The target is a putative bacterial pterin-4-alpha-carbinolamine dehydratase: MPARDALTDKQIDAALPEGWRRIQAEIGNRISREFRFANFRTAMGFIVRVGFEAEAMDHHPELFNVYDRVAVALTTHDAGDRVTETDLELARRIDALAD

The starting binder is a nanobody, numbered sequentially along its chain: EVQLVESGGGLVQPGGSLRLSCAASGFTFGSNWMSWVRQAPGKGLEWIGRIDNGGTTKYNPSLKSLVTISRDNSKNTLYLQMNSLRAEDTATYYCARSDGLNPLAALLFFNDKDYWGQGTTVTVSS

A model of the two together, with the target as the first chain:
């Protein structure tokens, strides 16, 4: 299982998959990526598949959907709303679903 | 059509002050929460603070002593006052809007012209 200890910004930047960015928000730190699909039906299919990966890892993203767009944000709440190796691993699995 | 246009950036000496403006149109400005966010070269997005539709502010604790956010709903304008500027405050500064229910959602759709301005660059250098 990937580690759940908070990473430094330098550690995150070194491992961050292409298309993802660090966000320092009011409610803590995230990594995030926006995905765009042909239509709402395809976006919903992606969301469902993300749900299966999240359940397999017992680690769940924050999801926001408007029509054909899905924004995914990842953080580890029990690490103090900070980014961990588990977040980076789920990011890689989510990227594979958008292929 | 939503538009957010930042202005007031430029070169400023360390220790100096600068006031940024964000002119808003195409939405009901007085009903929206507004935020300032910055991005230093090669860094992630850093939240500076927000102001709700009633004028109540909340700031990033690391910047709280250096910044003041205000709004003038009669002019559809958001302001960021920055004082005692340092080299690490060099960044592109953005204004952003949200409906107040989920401030994170606005940050997640960075570069969405419906939520974000184009940014204004502040360079703090001697």
């Amino acid at each position: 299982m990937p580690a759940r200890d908070a990473l430094t910004d330098k550690q995150i930047d070194a491992a961050l998959p292409e298309g993802w960015r660090r966000i320092q928000a009011e409610i803590g730190n995230r990594i995030s990526r926006e995905f765009r699909f042909a239509n709402f039906r395809t976006a919903m299919g992606f969301i469902v598949r993300v749900g299966f990966e999240a359940e397999a890892m017992d680690h769940h993203p924050e999801l926001f959907n408007v029509y054909d767009r899905v924004a995914v944000a990842l953080t580890t709440h029990d690490a103090g709303d900070r980014v961990t190796e588990t977040d980076l691993e789920l990011a890689r699995r989510i990227d594979a679903l958008a292929d | 059509e939503v538009q957010l246009v930042e202005s007031g950036g430029g070169l400023v000496q360390p220790g100096g002050s600068l006031r940024l403006s964000c002119a808003a149109s195409g939405f009901t400005f007085g009903s929206n929460w507004m935020s300032w966010v910055r991005q230093a070269p090669g860094k992630g997005l850093e939240w500076i603070g927000r102001i709700d539709n009633g004028g109540t502010t909340k700031y990033n604790p690391s910047l709280k002593s250096l910044v003041t956010i205000s709004r003038d709903n009669s002019k559809n304008t958001l302001y960021l006052q920055m004082n005692s500027l340092r080299a690490e405050d060099t960044a592109t500064y953005y204004c952003a809007r949200s409906d107040g229910l989920n401030p994170l959602a606005a940050l997640l759709f960075f570069n969405d012209k419906d939520y974000w301005g184009q940014g204004t660059t502040v360079t703090v250098s001697s």

All structures and changes in binding described here are computed predictions, not laboratory measurements.

Problem: What happens when the binder takes S31D in CDR1 and P103L, A105I and Y115M in CDR3? Only A105 has a steady partner, target F64.

Solution: The variant is predicted to bind better and becomes the incumbent, the design on which further replacements build. I105 still meets target F64, and the others still make no lasting contact. Isoleucine may cover the ring more fully than alanine, but no single replacement can claim the gain.

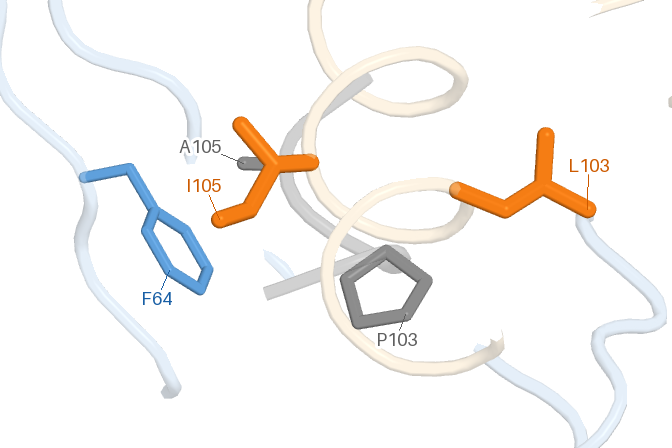
A105I and P103L are shown with target F64, with old side chains gray, new ones orange and target residues blue. In every panel, a dashed line is a polar contact in that particular model; the text goes by what most predictions agree on, which may be fewer bonds.

Problem: Binder K58 forms a salt bridge with target E26, and I105 rests on target F64. How do K58Y and I105Y fare?

Solution: The pair scores below the incumbent. Y105 reaches target F64 and V66, but Y58 only grazes target E26, and binder L45 loses target I23. The lost charge pairing probably outweighs any added packing.

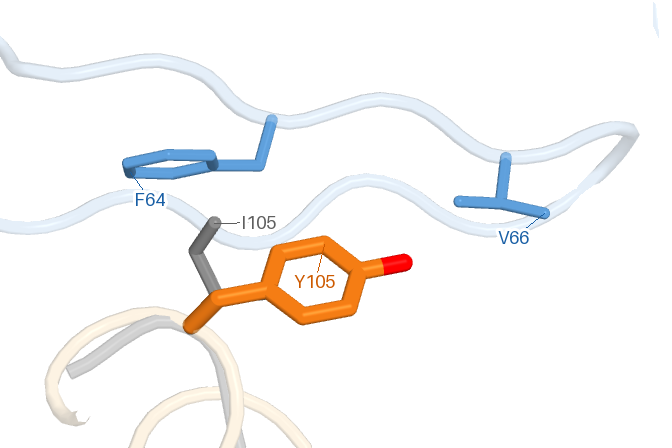
I105Y is shown with target F64 and V66.

Problem: What follows from L104K and D112E, given that L104 lies against target I27 and D112 pairs with target R69?

Solution: Predicted binding is far worse, with no reliable placement of the binder. Lysine puts a charge at a hydrophobic contact, and the longer glutamate may misalign the salt bridge. Either could be responsible.

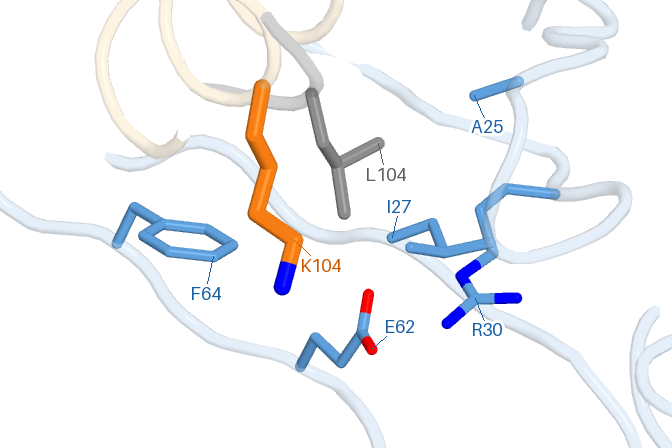
L104K is shown with target A25, I27, R30, E62 and F64.

Problem: Binder L104 touches target I27, L107 touches target I23, L108 covers target F64, A71 and A73, and F110 brushes target R21. What do L104G, L107V, L108M and F110M do?

Solution: Together they are predicted to be very damaging, and the complex becomes uncertain. No charge is added, so the size and shape of these side chains probably matter too.

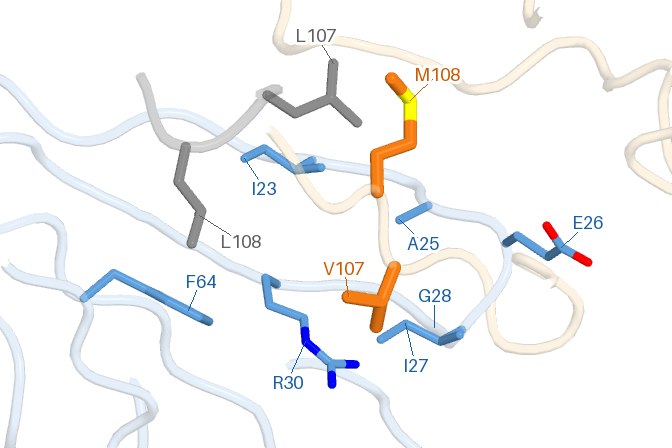
L108M and L107V, laid onto the earlier design's pose, appear with target residues including I23, I27, R30 and F64.

Problem: Binder N111 sits at the edge of contact with target R21 and E34, while M115 has no steady partner. What comes of N111D and M115Q?

Solution: The pair is predicted to be helpful, and both replacements join the incumbent. D111 forms a salt bridge with target R21, against which binder F110 now packs, while Q115 stays out of contact. The new attraction plausibly outweighs repulsion from nearby target E34.

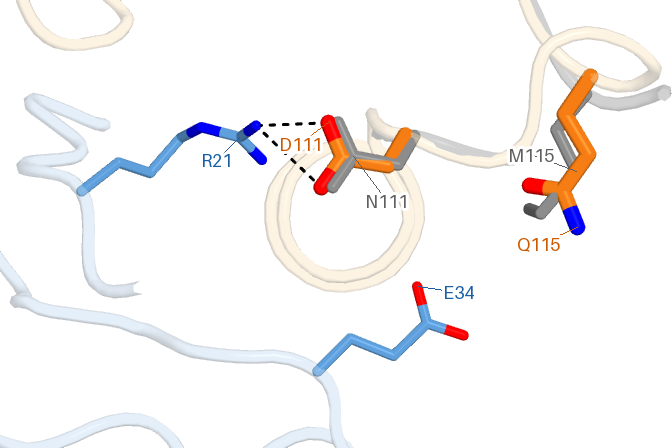
N111D and M115Q are shown with target R21 and E34.

Problem: In this incumbent, L108 sits over target A71 and A73. How does L108F compare?

Solution: It is predicted to bind worse. The ring keeps those partners and adds target I23, R30 and F64, but binder L104 loses target R30. The bulkier residue may crowd its neighbor, so more contacts need not mean a better fit.

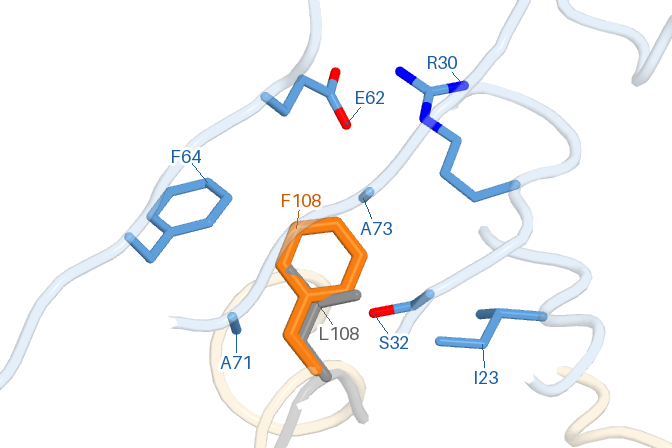
L108F appears with target residues including I23, R30, F64, A71 and A73.

Problem: Binder F110 leans on target R21. What is the effect of F110S?

Solution: This replacement alone is predicted to be very harmful, leaving no dependable binding arrangement. An aromatic ring can cover much of an arginine side chain and may also brace the loop, jobs for which serine is probably too small.

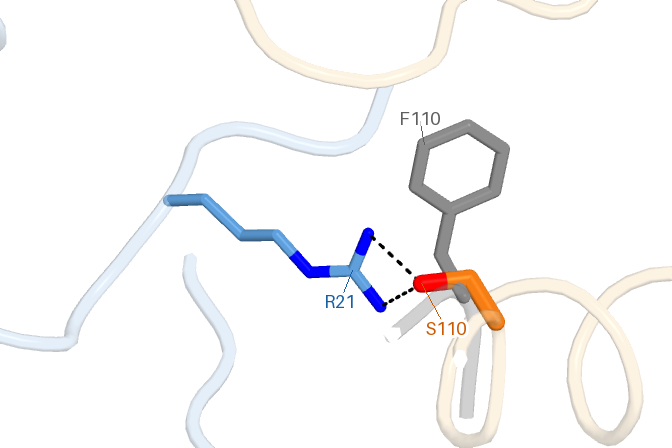
F110S is shown with target R21.

Problem: Binder F109 nestles among target E34, F64, R69 and A71, and D112 pairs with that same arginine. What about F109L with D112E?

Solution: The variant scores far below the incumbent and cannot be placed with confidence. Each replacement keeps its chemical class, which suggests that ring shape, acid length or both are important.

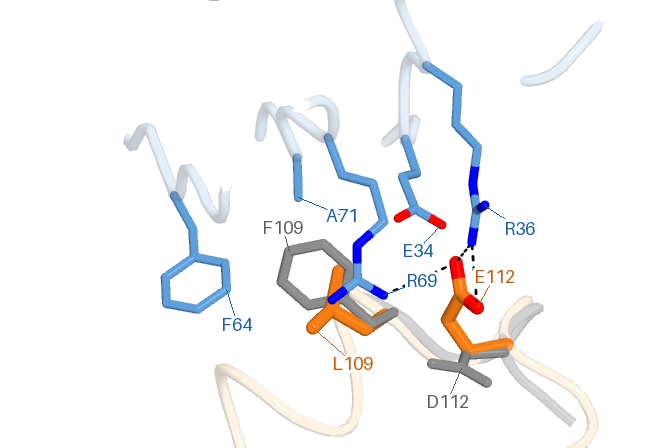
F109L and D112E are shown with target E34, R36, F64, R69 and A71.

Problem: How do L104W, L107I, L108P and D112N fare? L104 touches target I27 and R30, L107 target I23, L108 target A71 and A73, and D112 target R69.

Solution: Binding is predicted to be far worse, and no trustworthy pose emerges. Proline may distort the loop, tryptophan may crowd it, and asparagine cannot keep the salt bridge, but these effects cannot be separated.

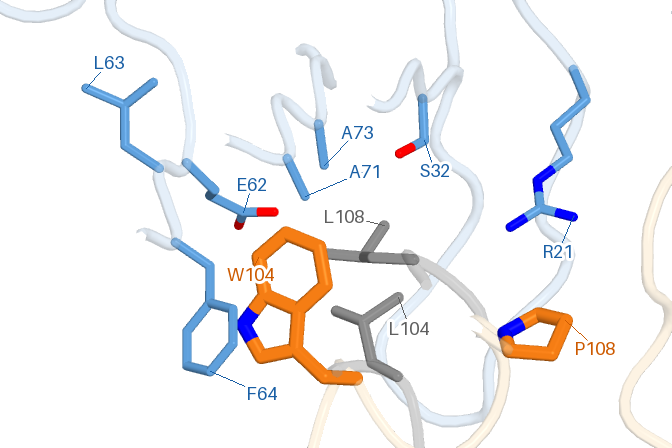
L104W and L108P appear with target residues including S32, E62, F64, A71 and A73.

Problem: Binder R50 and K58 pair with target E26, L107 touches target I23, and F109 meets target E34, F64, R69 and A71. What do R50S, K58D, L107K and F109L bring?

Solution: The set is predicted to be severely damaging, with the binder's position left unresolved. Likely causes include offering target E26 an acid in place of positive partners and putting a charge against target I23.

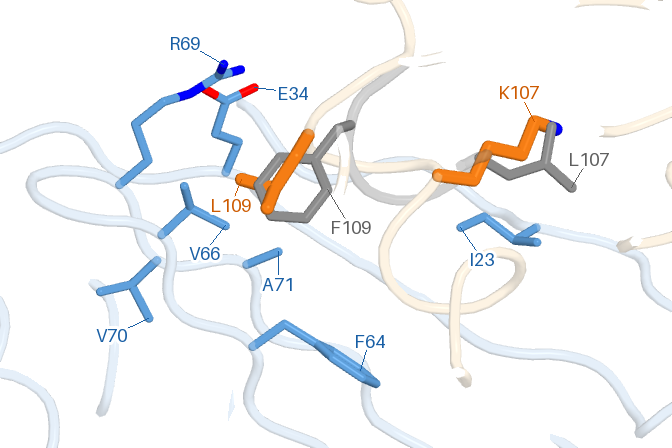
F109L and L107K appear with target residues including I23, E34, F64, R69 and A71.

Problem: Binder I105 and F109 share target F64, and F109 also contacts target E34, R69 and A71. Where do I105L and F109H land?

Solution: They score far below the incumbent. L105 keeps target F64, but H109 merely skims target E34, and binder L45 loses target I23. The smaller, more polar histidine is the likelier cause, since the packing at its position disappears.

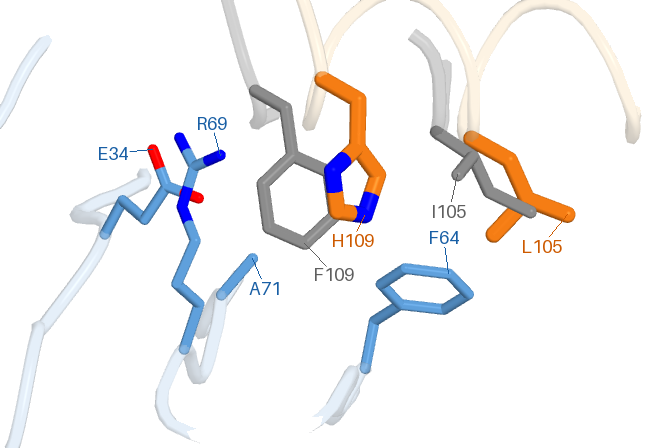
F109H and I105L are shown with target E34, F64, R69 and A71.

Problem: What happens with L107F and D111E, where L107 rests on target I23 and D111 pairs with target R21?

Solution: The variant is predicted to bind far worse. F107 touches target I23 and A25 and makes a backbone hydrogen bond to target R21, but E111 loses the salt bridge while staying near target E34. Binder L45 and L104 lose packing, and binder K43 approaches the like charge of target R22. The larger side chains may shift the whole fit.

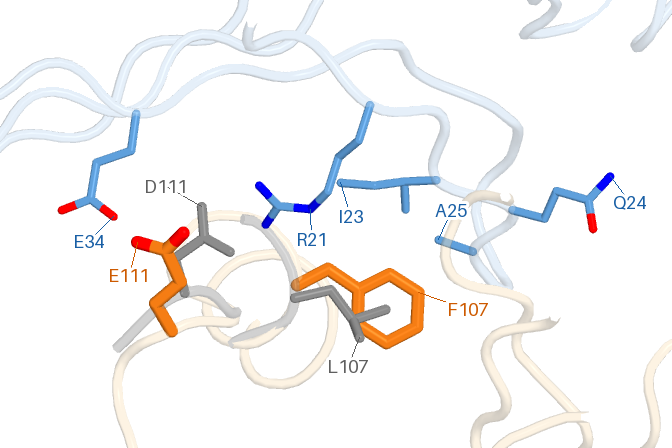
L107F and D111E are shown with target R21, I23, Q24, A25 and E34.

Problem: Binder W33, in CDR1, has no steady contact with the target. What does W33T do?

Solution: It is predicted to be advantageous and enters the incumbent. T33 has no steady partner either, so the contacts do not explain the gain.

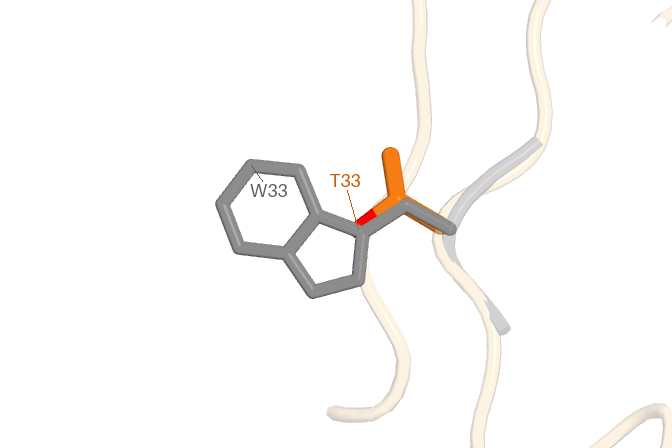
W33T is shown, with no target residue near enough to draw.

Problem: Binder D111 bridges to target R21 near target E34, while K113 makes no lasting contact. How do D111G and K113Q compare?

Solution: The pair is predicted to be harmful. Neither new residue engages the target. Losing the salt bridge is the simplest explanation, though glycine may also loosen the loop.

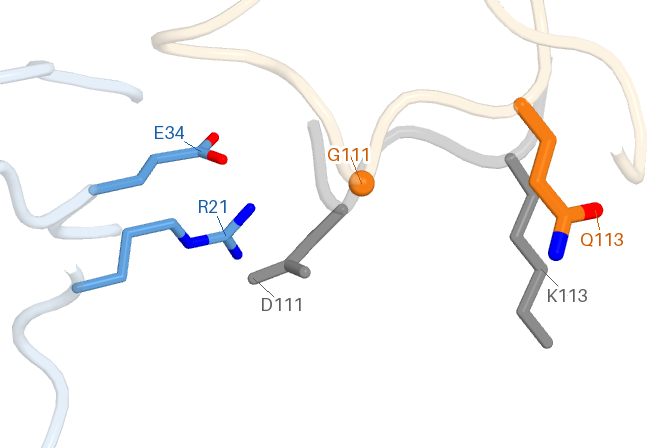
D111G and K113Q are shown with target R21 and E34.

Problem: Target E26 pairs with binder K58 and lies near the like charge of binder D99. What comes of K58R and D99F?

Solution: The replacements are predicted to be tolerated, scoring about level, and the incumbent stays. R58 keeps the salt bridge and F99 finds no steady partner. Either positive residue seems to serve, and removing the nearby acid brings no evident gain in this pairing.

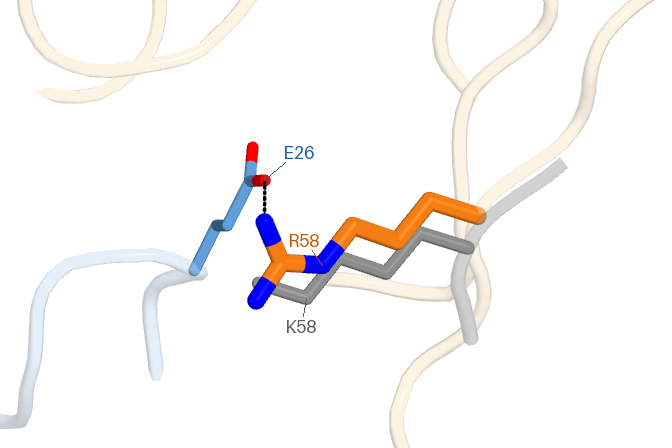
K58R is shown with target E26.

Problem: What follows from R50N, D99E, F109Q and D111G? R50 pairs with target E26, close to binder D99, while F109 meets target E34, F64, R69 and A71, and D111 pairs with target R21.

Solution: Predicted binding is far worse. N50 and the backbone of binder G100 hydrogen-bond to target E26, with E99 still nearby. Q109 retains only target F64, and G111 hardly reaches target R21. Hydrogen bonds apparently cannot make up for the lost salt bridges and aromatic packing.

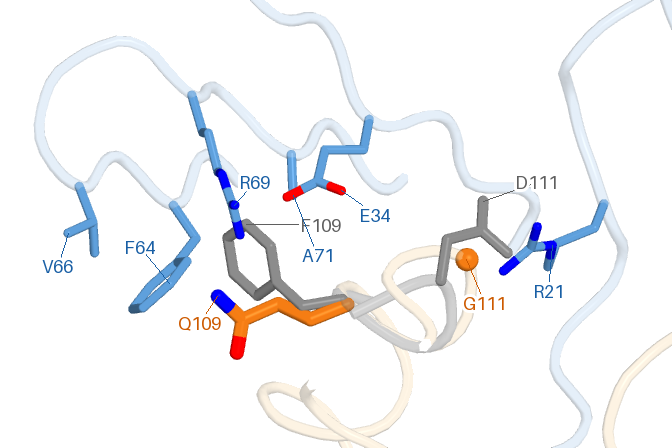
F109Q and D111G are shown with target R21, E34, F64, V66, R69 and A71.

Problem: How do T33W, D99N, A106V and Q115Y fare? D99 lies near target E26, and the rest have no steady partner.

Solution: The variant scores far below the incumbent, although no new residue steadily touches the target. Among other shifts, binder K43 loses a salt bridge to target D13, binder L101 leaves target I27, and binder L104 trades target R30 for F64. The effect seems indirect, and restoring W33 may contribute.

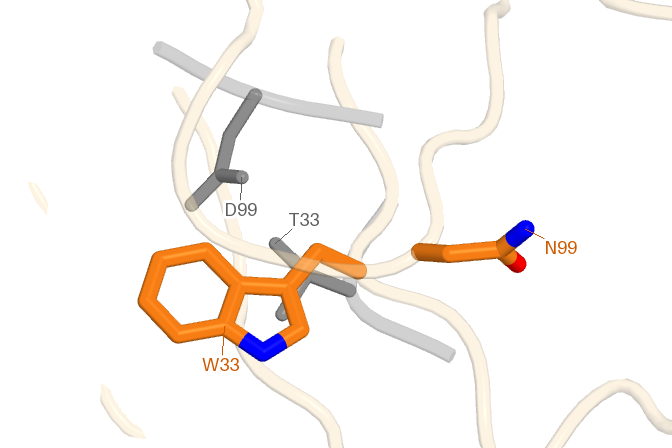
D99N and T33W are shown with the old binder laid onto the new pose and no target residue near enough to draw.

Problem: What about D31S, I105G, D114G and Q115Y? Of the old residues, only I105 has a steady contact, with target F64.

Solution: The combination is predicted to be very harmful. G105 scarcely meets target F64, binder K43 loses target D13, and binder L45 loses target R21. Uncovering the target's ring is a plausible cause, though the other replacements may alter loop shape.

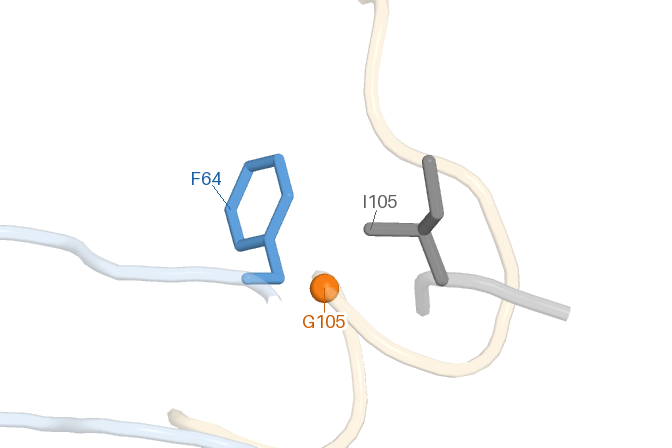
I105G is shown with target F64.

Problem: Binder D112 forms a salt bridge with target R69. What does D112L do alone?

Solution: It is predicted to bind far worse. L112 only brushes target R69, which now pairs with binder D111, while framework residues K43 and L45 lose contacts. The original bridge probably helps position the binder in a way that its substitute cannot.

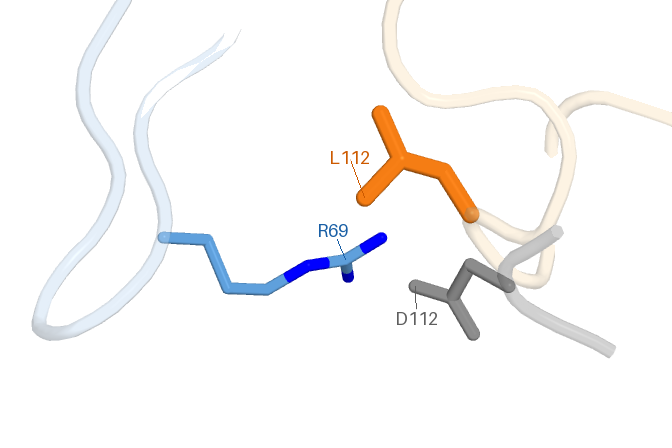
D112L is shown with target R69, with the old binder laid onto the new pose.

The best design carries S31D, W33T, P103L, A105I, N111D and Y115Q, and is predicted to bind far better than the start, with a confidently modelled interface: EVQLVESGGGLVQPGGSLRLSCAASGFTFGDNTMSWVRQAPGKGLEWIGRIDNGGTTKYNPSLKSLVTISRDNSKNTLYLQMNSLRAEDTATYYCARSDGLNLLIALLFFDDKDQWGQGTTVTVSS

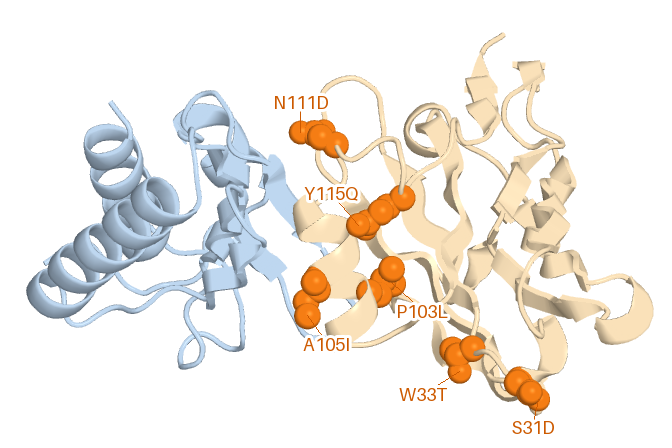
The final complex shows the target in pale blue and the binder in pale orange, with side chains that differ from the start as orange spheres.

What, then, does this target want? The predictions favor a closely fitted hydrophobic CDR3: L104 on target I27 and R30, I105 on target F64, L107 on target I23, and L108 over target F64, A71 and A73. They favor phenylalanine at binder 109, among target E34, F64, R69 and A71, and at binder 110, against target R21.

Around this patch they favor complementary charges, with aspartates at binder 111 and 112 for target R21 and R69, and positive residues at binder 50 and 58 for target E26. In the framework, K43 pairs with target D13, and L45 and W47 make backbone hydrogen bonds along the target strand bearing R22 and Q24, though no variant tests these positions.

The predictions most directly disfavor a ring at binder 108, a small polar residue at 110, an uncharged leucine at 112 and tryptophan at 33. Combined replacements also caution against exchanging F109, lengthening the aspartates at 111 and 112, or putting charge into the hydrophobic patch.